Scientist: The target is a Crinkler effector protein N-terminal domain-containing protein from Glomeraceae: MANTLTLNCLVIPSAEPESVTRHSITTLKISTNETVDQLRPMIKERWPSLFENILPTNFILRKIDSGVVITISDQISQYNNRQGQRGEEMFPYQLISRHFPQQPPNDKIHIIVEI

The starting nanobody, numbered sequentially along its chain, is: QVQLVESGGGLVQAGGSLRLSCAASGRTFSRYAMGWFRQAPGKEREIVGAISGGGRTTYYADSVRGRVTISRDYAQNTVYLQMNSLKPEDTAVYYCAAGWWKSPDDIPYPEDFKYWGQGTQVTVSS

Computed backbone of the complex, before any changes:
Amino acid sequence: MANTLTLNCLVIPSAEPESVTRHSITTLKISTNETVDQLRPMIKERWPSLFENILPTNFILRKIDSGVVITISDQISQYNNRQGQRGEEMFPYQLISRHFPQQPPNDKIHIIVEI
Amino acid sequence: QVQLVESGGGLVQAGGSLRLSCAASGRTFSRYAMGWFRQAPGKEREIVGAISGGGRTTYYADSVRGRVTISRDYAQNTVYLQMNSLKPEDTAVYYCAAGWWKSPDDIPYPEDFKYWGQGTQVTVSS
């Protein structure tokens, strides 16, 4: 069964996690029947100036546990202090349903975009 | 760690032109977006213009659109702001900044720029 999910993605410059702000979050809609690779053009389209010099093969997608009680603001603060979840790498060939079989809580970060 | 040093400010008559330079030190100059911000006495710091890390995307504030051009030289790690048709209201301290331009509305916000220069004064006489 195919479902459209709403996923919150956080972009993190790995060398400078303290630069993460509220502007580092975007929300994307994707079907459970699509592949992880299909997220890449959606992410690039949301921030064309940011990703201008970043090849699609150079950003890593990681799923994080969204069953946490802390707020998105607290999650951002954890990344600013290098205490955020590393997450499970999402490989391009995998289906979205492999990582998100159903809609996760809408008020949490679901995916880290490492650049 | 990026250090930014502005130069090229000064006194100019209304209608004149001025070119500001910002020399950047650091290994990753080309990965950062570069911005020019300005602050007049008693006012908040405001965006003038920004250029993406790759140089293909630019932004200009409405108050200066058509009168300024931002460019960057990757060999010299320098960003430039060419200002033409200057007006007295352009009088301000101009700051160079570097950071990750990532706002969803494509407006460069100061909070997204981590590195700042000390500023250069531009004074436009009437």
């Amino acid at each position: 069964m195919a479902n459209t999910l709403t996923l919150n993605c956080l972009v993190i410059p790995s060398a400078e996690p303290e630069s993460v702000t509220r502007h580092s979050i975007t929300t994307l809609k994707i079907s459970t029947n699509e592949t992880v690779d299909q997220l890449r053009p959606m992410i690039k389209e949301r921030w064309p100036s940011l990703f201008e010099n970043i090849l699609p093969t150079n950003f890593i997608l990681r799923k994080i546990d969204s069953g946490v009680v802390i707020t998105i603001s607290d999650q951002i603060s954890q990344y600013n202090n290098r205490q955020g979840q590393r997450g499970e790498e999402m490989f391009p060939y995998q289906l979205i349903s492999r990582h998100f079989p159903q809609q996760p809580p809408n008020d949490k970060i679901h995916i880290i975009v490492e650049i | 760690q990026v250090q930014l040093v502005e130069s090229g400010g000064g006194l100019v008559q209304a209608g004149g032109s001025l070119r500001l330079s910002c020399a950047a030190s650091g290994r990753t100059f080309s990965r950062y977006a570069m911005g020019w911000f300005r602050q007049a006495p008693g006012k908040e710091r405001e965006i003038v213009g920004a250029i993406s890390g790759g140089g293909r995307t630019t932004y200009y504030a409405d108050s200066v659109r058509g009168r300024v051009t931002i460019s960057r030289d990757y060999a010299q790690n320098t960003v430039y702001l060419q200002m033409n048709s200057l007006k007295p209201e352009d009088t301000a301290v101009y700051y160079c900044a570097a950071g990750w331009w990532k706002s969803p509305d494509d407006i460069p916000y100061p909070e997204d720029f981590k590195y700042w220069g000390q500023g250069t004064q531009v004074t436009v006489s009437s």

Colleague: All structures and binding effects here are computed, not measured, and could be mistaken.

Scientist: Does Tyr32Trp + Gly55Thr + Thr57Ser + Glu111Asp hold the target more firmly than the starting baseline?

Colleague: No, less firmly, by prediction. In the baseline, Tyr32 in CDR1 hydrogen-bonds to target Glu16, Thr57 in CDR2 to target Glu52, and Glu111 in CDR3 pairs with target Arg22. The mutant has no reliable pose, so the cause is unclear.

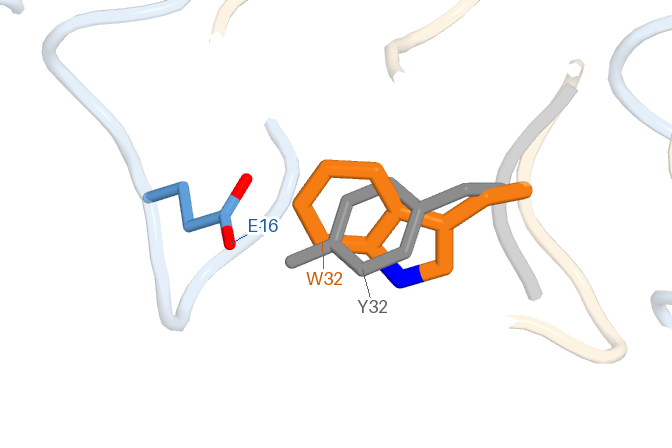
Tyr32Trp overlaid on the earlier pose near target Glu16, with the old side chain gray, the new orange and target residues blue. Throughout, dashed lines are the polar contacts of just the one model drawn; the text goes by what most predictions agree on, which may be fewer bonds.

Scientist: Ser30Asn + Arg56Tyr: keep or toss?

Colleague: Predicted binding hardly moves, so the baseline stays. Position 30 loses its backbone hydrogen bond to target Asn53. Tyr56 rests against target Glu52 without arginine's salt bridge or hydrogen bonds, suggesting these are dispensable.

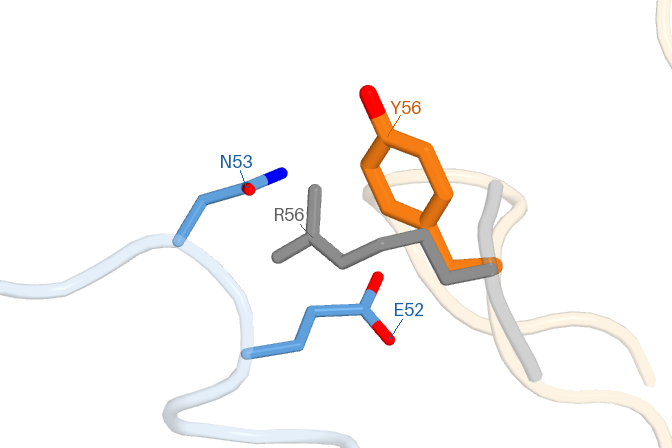
Arg56Tyr beside target Glu52 and Asn53.

Scientist: Any penalty from Ser30Gly + Tyr32Phe + Gly54Pro + Arg56Lys?

Colleague: Yes, a predicted penalty. Phenylalanine lacks Tyr32's hydroxyl for bonding to target Glu16, and proline lacks the backbone NH that Gly54 can offer target Glu52. Either might matter, but the mutant's placement is uncertain.

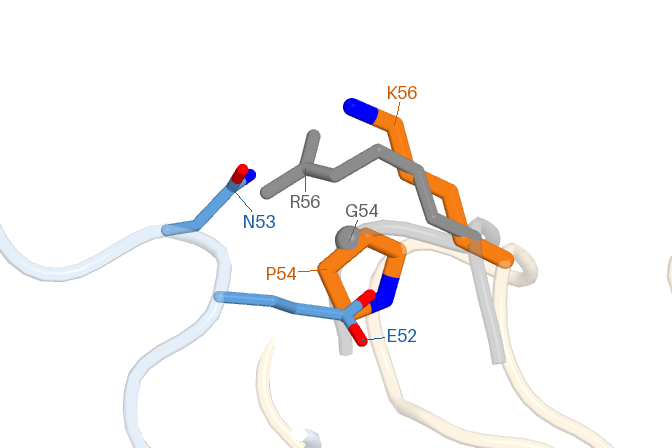
Arg56Lys and Gly54Pro near target Glu52 and Asn53.

Scientist: Does Ser30Asp + Ser52Tyr + Gly54Thr + Tyr109Arg weaken or strengthen the grip?

Colleague: It greatly weakens the modelled grip. The binder's small Ser52 sits against target Ser49 and hydrogen-bonds to target Glu52, while Tyr109 leans on target His23. Tyrosine might crowd CDR2, though no dependable pose shows it.

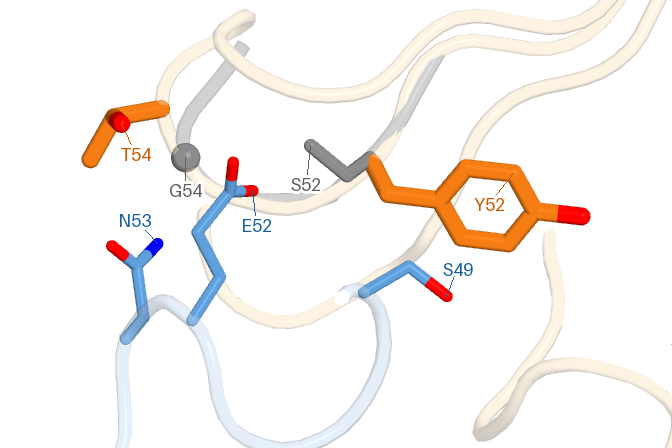
Ser52Tyr and Gly54Thr overlaid on the earlier pose near target Ser49, Glu52 and Asn53.

Scientist: Is the target held more firmly with Ser52Arg + Glu111Tyr?

Colleague: No, far less firmly in the prediction, and no convincing pose emerges. Tyrosine cannot keep Glu111's salt bridge to target Arg22. Binder Ser52 is again replaced by something large, which hints at limited room.

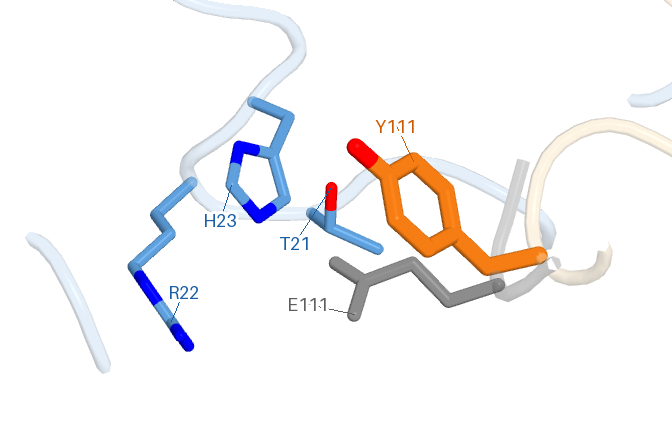
Glu111Tyr near target Thr21, Arg22 and His23.

Scientist: Keep or toss Lys114Ala + Tyr115Asp?

Colleague: Toss; predicted binding is much worse. These CDR3 residues supply a salt bridge to target Glu18 and a hydrogen bond to target Glu16. Removing a positive charge and adding a negative one plausibly suits that acidic patch poorly, though the pose is unresolved.

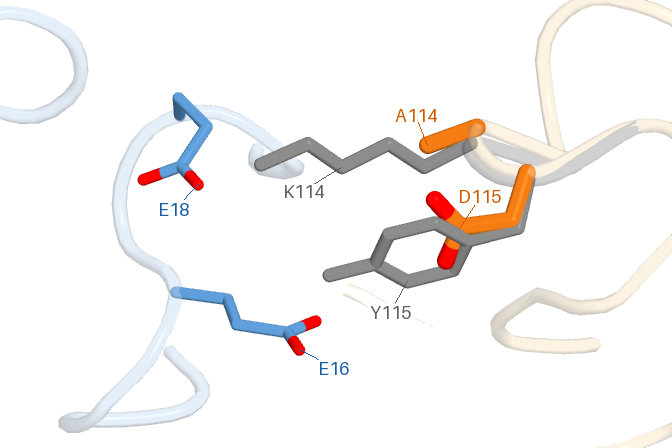
Lys114Ala and Tyr115Asp overlaid on the earlier pose near target Glu16 and Glu18.

Scientist: Does Gly54Ser + Arg56Lys carry a penalty?

Colleague: None is predicted, and no bonus, so the baseline stands. Ser54 hydrogen-bonds to target Glu52, as glycine's backbone does. Lys56 touches that glutamate without a salt bridge, so arginine again looks replaceable.

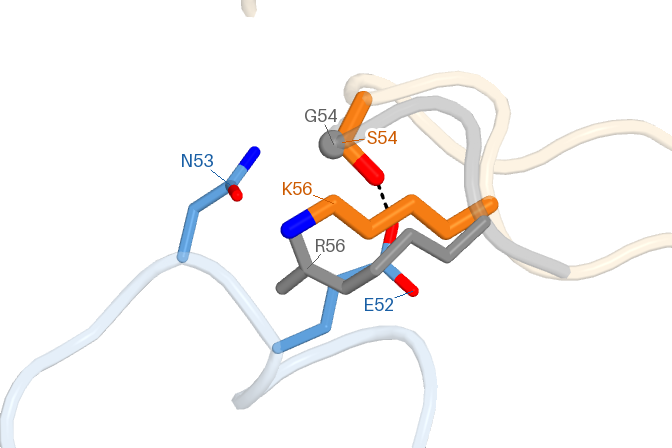
Arg56Lys and Gly54Ser beside target Glu52 and Asn53.

Scientist: What does Gly55Lys + Lys102Leu do to the grip?

Colleague: It greatly strengthens the predicted grip, making this the baseline. In CDR3, Lys102 lies against target His23 and Ser24 and hydrogen-bonds to target Ser19. Leucine instead nestles among target Val11, Pro13, Ser19, Val20, Ser24 and Leu50, retaining the backbone bond to target Trp47. That largely greasy pocket plausibly prefers an uncharged side chain. Lys55 also adds contact and a backbone hydrogen bond with target Glu52, so the credit cannot be divided.

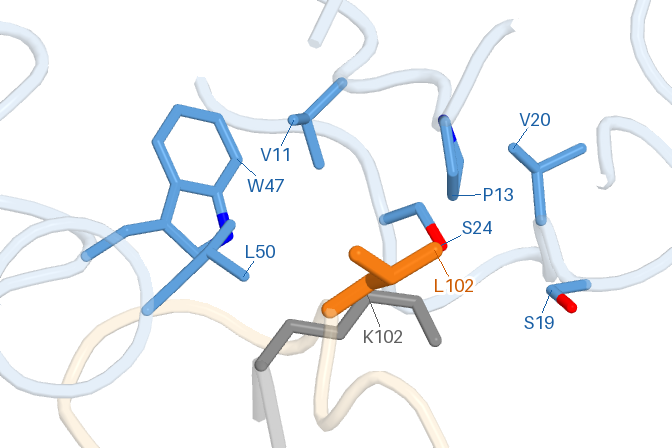
Lys102Leu among target Val11, Pro13, Val20, Trp47 and Leu50.

Scientist: Does Lys55Ser + Asp105His + Tyr109Phe + Asp112Gly bind more firmly than this baseline?

Colleague: No, much less firmly, as modelled. His105 keeps the backbone bond to target Arg46 but loses aspartate's salt bridge, and Ser55 only grazes target Glu52. Phe109 still meets target His23, and Asp112 has little contact to lose, so I suspect the first two losses.

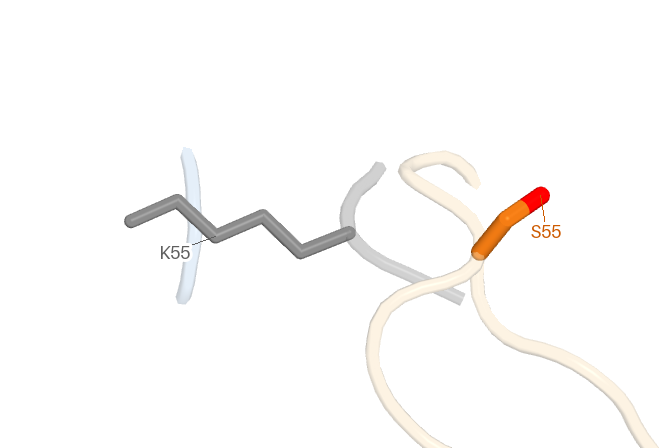
Lys55Ser, with the old binder overlaid on the new pose and no target residue close enough to draw.

Scientist: Phe29Ser + Thr57Ser + Pro108Val + Pro110Glu: keep or toss?

Colleague: Keep; predicted binding improves, and this becomes the baseline. Ser57 still hydrogen-bonds to target Glu52 but leaves target Ser49, which binder Trp101 now touches. Binder Glu111 gains a hydrogen bond to target His23. The other changed positions make no lasting contact; replacing the prolines may let CDR3 settle differently.

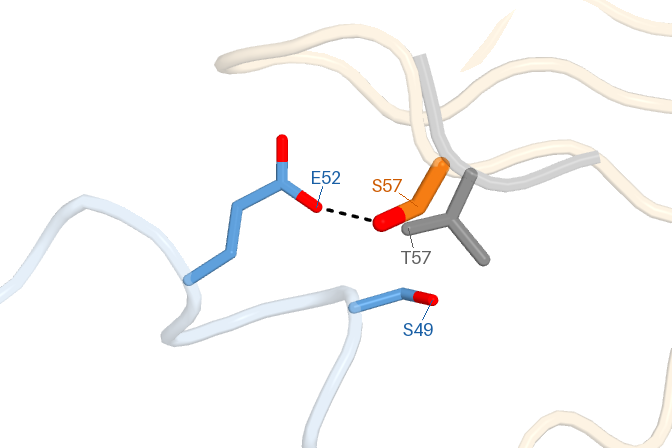
Thr57Ser beside target Ser49 and Glu52.

Scientist: Any penalty from Gly53Ala + Ser57Thr?

Colleague: No predicted penalty or bonus, so neither is adopted. Thr57 regains target Ser49, while Ala53 merely brushes target Glu52. This suggests that serine at 57 does not account for the preceding gain.

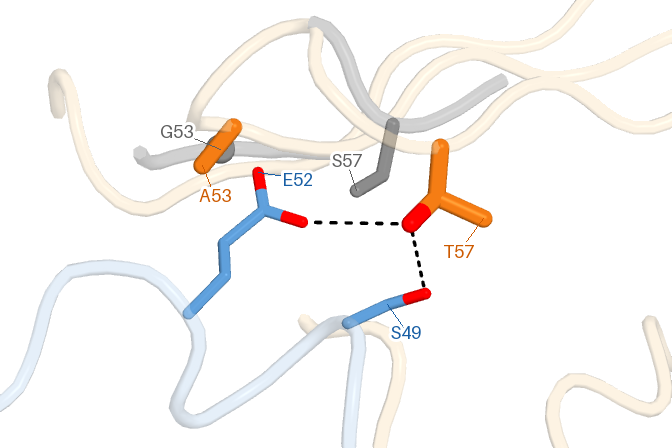
Ser57Thr and Gly53Ala near target Ser49 and Glu52.

Scientist: Does Leu102Met + Asp106Pro loosen or tighten the grip?

Colleague: It loosens the computed grip sharply. Met102 stays in the pocket, reaching target Val11 but losing Ser19 and Val20. Pro106 gives up aspartate's hydrogen bonds to target Ser49 and contact with Pro48. Neighboring binder Asp105 also loses its salt bridge, so the loop may be distorted.

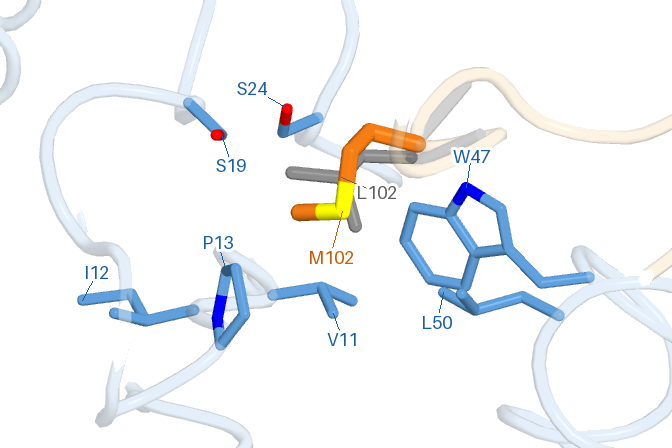
Leu102Met among target Val11, Pro13, Ser19, Trp47 and Leu50.

Scientist: Is binding firmer with Trp100Asn + Tyr109Asn?

Colleague: No, it is predicted to be less firm. Trp100 covers target Pro13, Leu50 and Ile115 while hydrogen-bonding to Glu16. Asparagine bonds to target Glu16 and Ser19 but leaves that nonpolar surface, probably a poor trade. Asn109 still touches target His23.

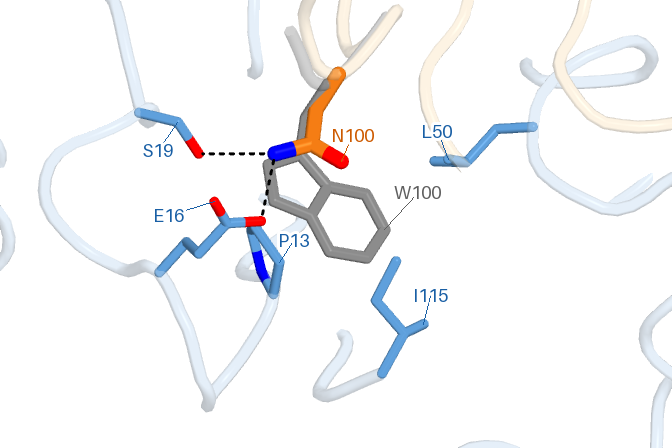
Trp100Asn near target Pro13, Glu16, Ser19, Leu50 and Ile115.

Scientist: Keep or toss Arg31Tyr + Tyr32Lys?

Colleague: Toss; modelled binding worsens. Position 31 contributes little contact either way. Despite its positive charge, Lys32 abandons target Glu16 and only skims target Leu50 and Ile54. Binder Trp100 also loses its Glu16 bond, although binder Tyr115 gains one. Tyrosine's ring and hydroxyl seem the better fit at 32.

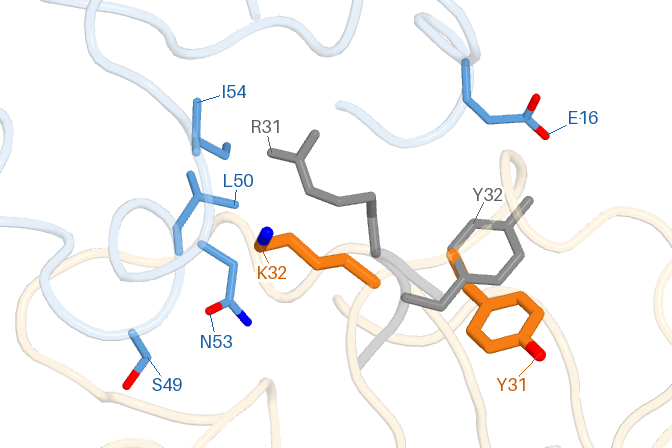
Tyr32Lys and Arg31Tyr near target Glu16, Leu50 and Ile54.

Scientist: Is there a penalty for Lys55Arg + Ser103Asn?

Colleague: Yes, one is predicted. Arg55 keeps the charge but loses the backbone bond and close contact with target Glu52, so charge alone seems insufficient. Asn103, like serine, only brushes the target around His23 and Trp47.

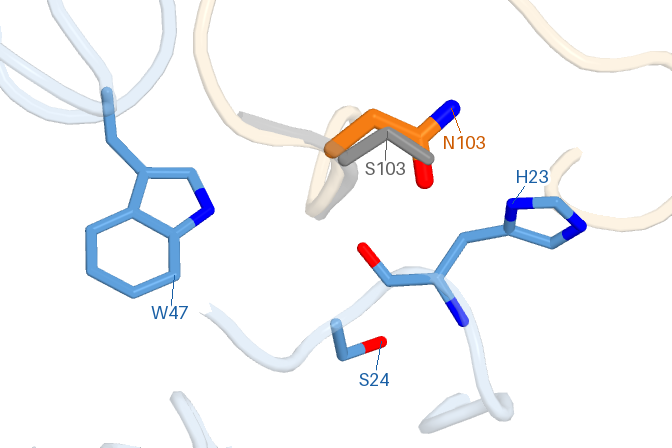
Ser103Asn near target His23, Ser24 and Trp47.

Scientist: Does Leu102Ile + Asp105Glu weaken or strengthen the hold?

Colleague: It weakens the predicted hold greatly, conservative as it looks. Glu105 preserves both bonds to target Arg46. Ile102, like methionine, reaches target Val11 but loses Ser19 and Val20, and binder Ser52 and Lys55 lose hydrogen bonds to target Glu52. Leucine's shape may matter, though neither replacement appears alone.

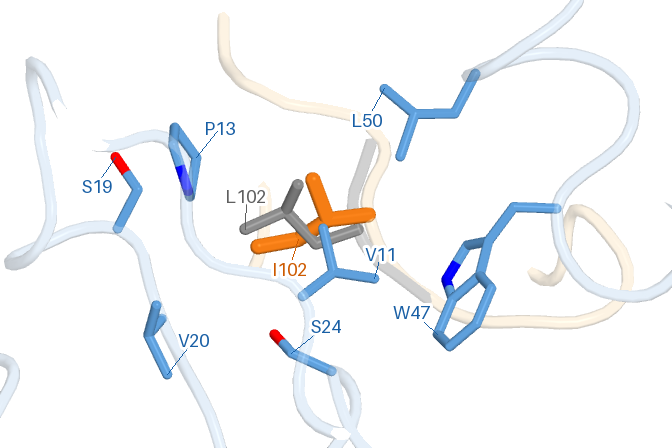
Leu102Ile among target Val11, Pro13, Ser19, Val20 and Leu50.

Scientist: Does Ser57His + Glu111Pro leave the target more firmly bound?

Colleague: Yes, more firmly by prediction, so both join the baseline. His57 trades a hydrogen bond for broader contact across target Pro48, Ser49 and Glu52. Pro111 gives up target Thr21 and His23, but binder Tyr109 picks up Thr21, and Leu102 reaches target Val11. Better packing may outweigh the lost hydrogen bonds, including Lys55's.

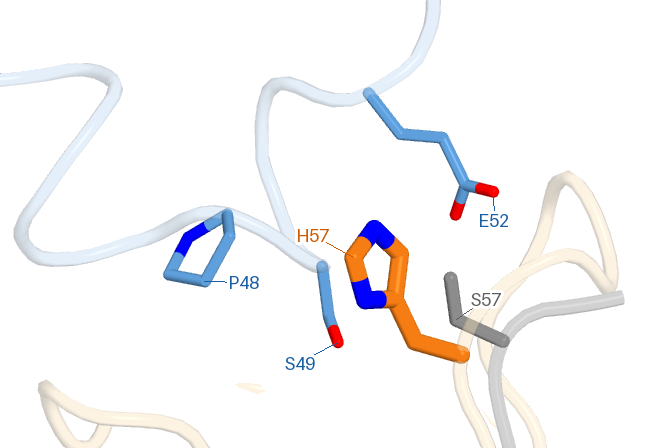
Ser57His beside target Pro48, Ser49 and Glu52.

Scientist: Gly53Glu + Ser103Gly: keep or toss?

Colleague: Toss; predicted binding falls steeply. Both positions touch the target only lightly, before and after. Glu53 brings negative charge near target Glu52, and Gly103 may loosen CDR3. Binder Trp100 slips off target Glu16 and Ile115, and Leu102 off target Val11.

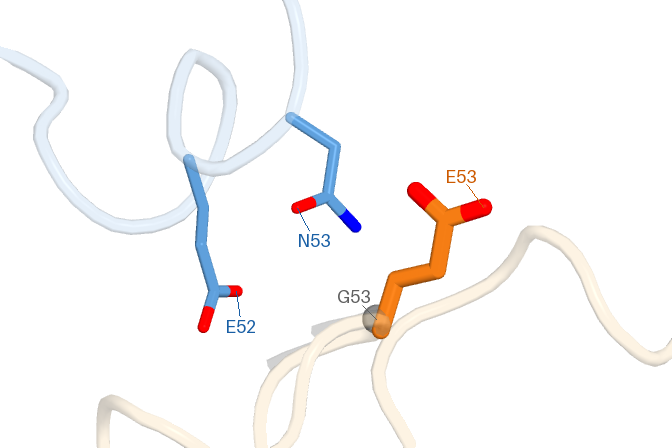
Gly53Glu near target Glu52 and Asn53.

Scientist: Which design is best overall?

Colleague: The one carrying Phe29Ser + Gly55Lys + Thr57His + Lys102Leu + Pro108Val + Pro110Glu + Glu111Pro. It has a confidently modelled interface and is predicted to bind far better than the start: QVQLVESGGGLVQAGGSLRLSCAASGRTSSRYAMGWFRQAPGKEREIVGAISGGKRHTYYADSVRGRVTISRDYAQNTVYLQMNSLKPEDTAVYYCAAGWWLSPDDIVYEPDFKYWGQGTQVTVSS

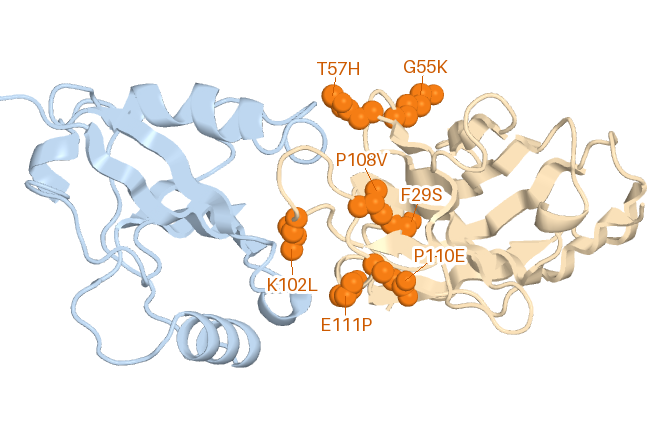
The final complex, with the target pale blue, the binder pale orange and side chains differing from the start as orange spheres.

Scientist: What does this target want from a binder?

Colleague: The predictions favor a nonpolar CDR3 core, with Leu102 among target Val11, Pro13, Val20 and Leu50, and Trp100 over target Pro13, Leu50 and Ile115. Around it they favor matched polar partners: Tyr32 for target Glu16, Lys114 for target Glu18, Asp105 for target Arg46 and Asp106 for target Ser49. In CDR2, they favor small residues at 52 to 54 and lysine at 55 near target Glu52, with histidine at 57 against target Pro48 and Ser49. Positions 56 and 111 can do without salt bridges.

They disfavor bulk at 52, proline at 54 or 106, acids at 53 or 115, a small polar residue at 100, and even close substitutes for Leu102. Since the changes come in groups, each single-position preference remains an inference.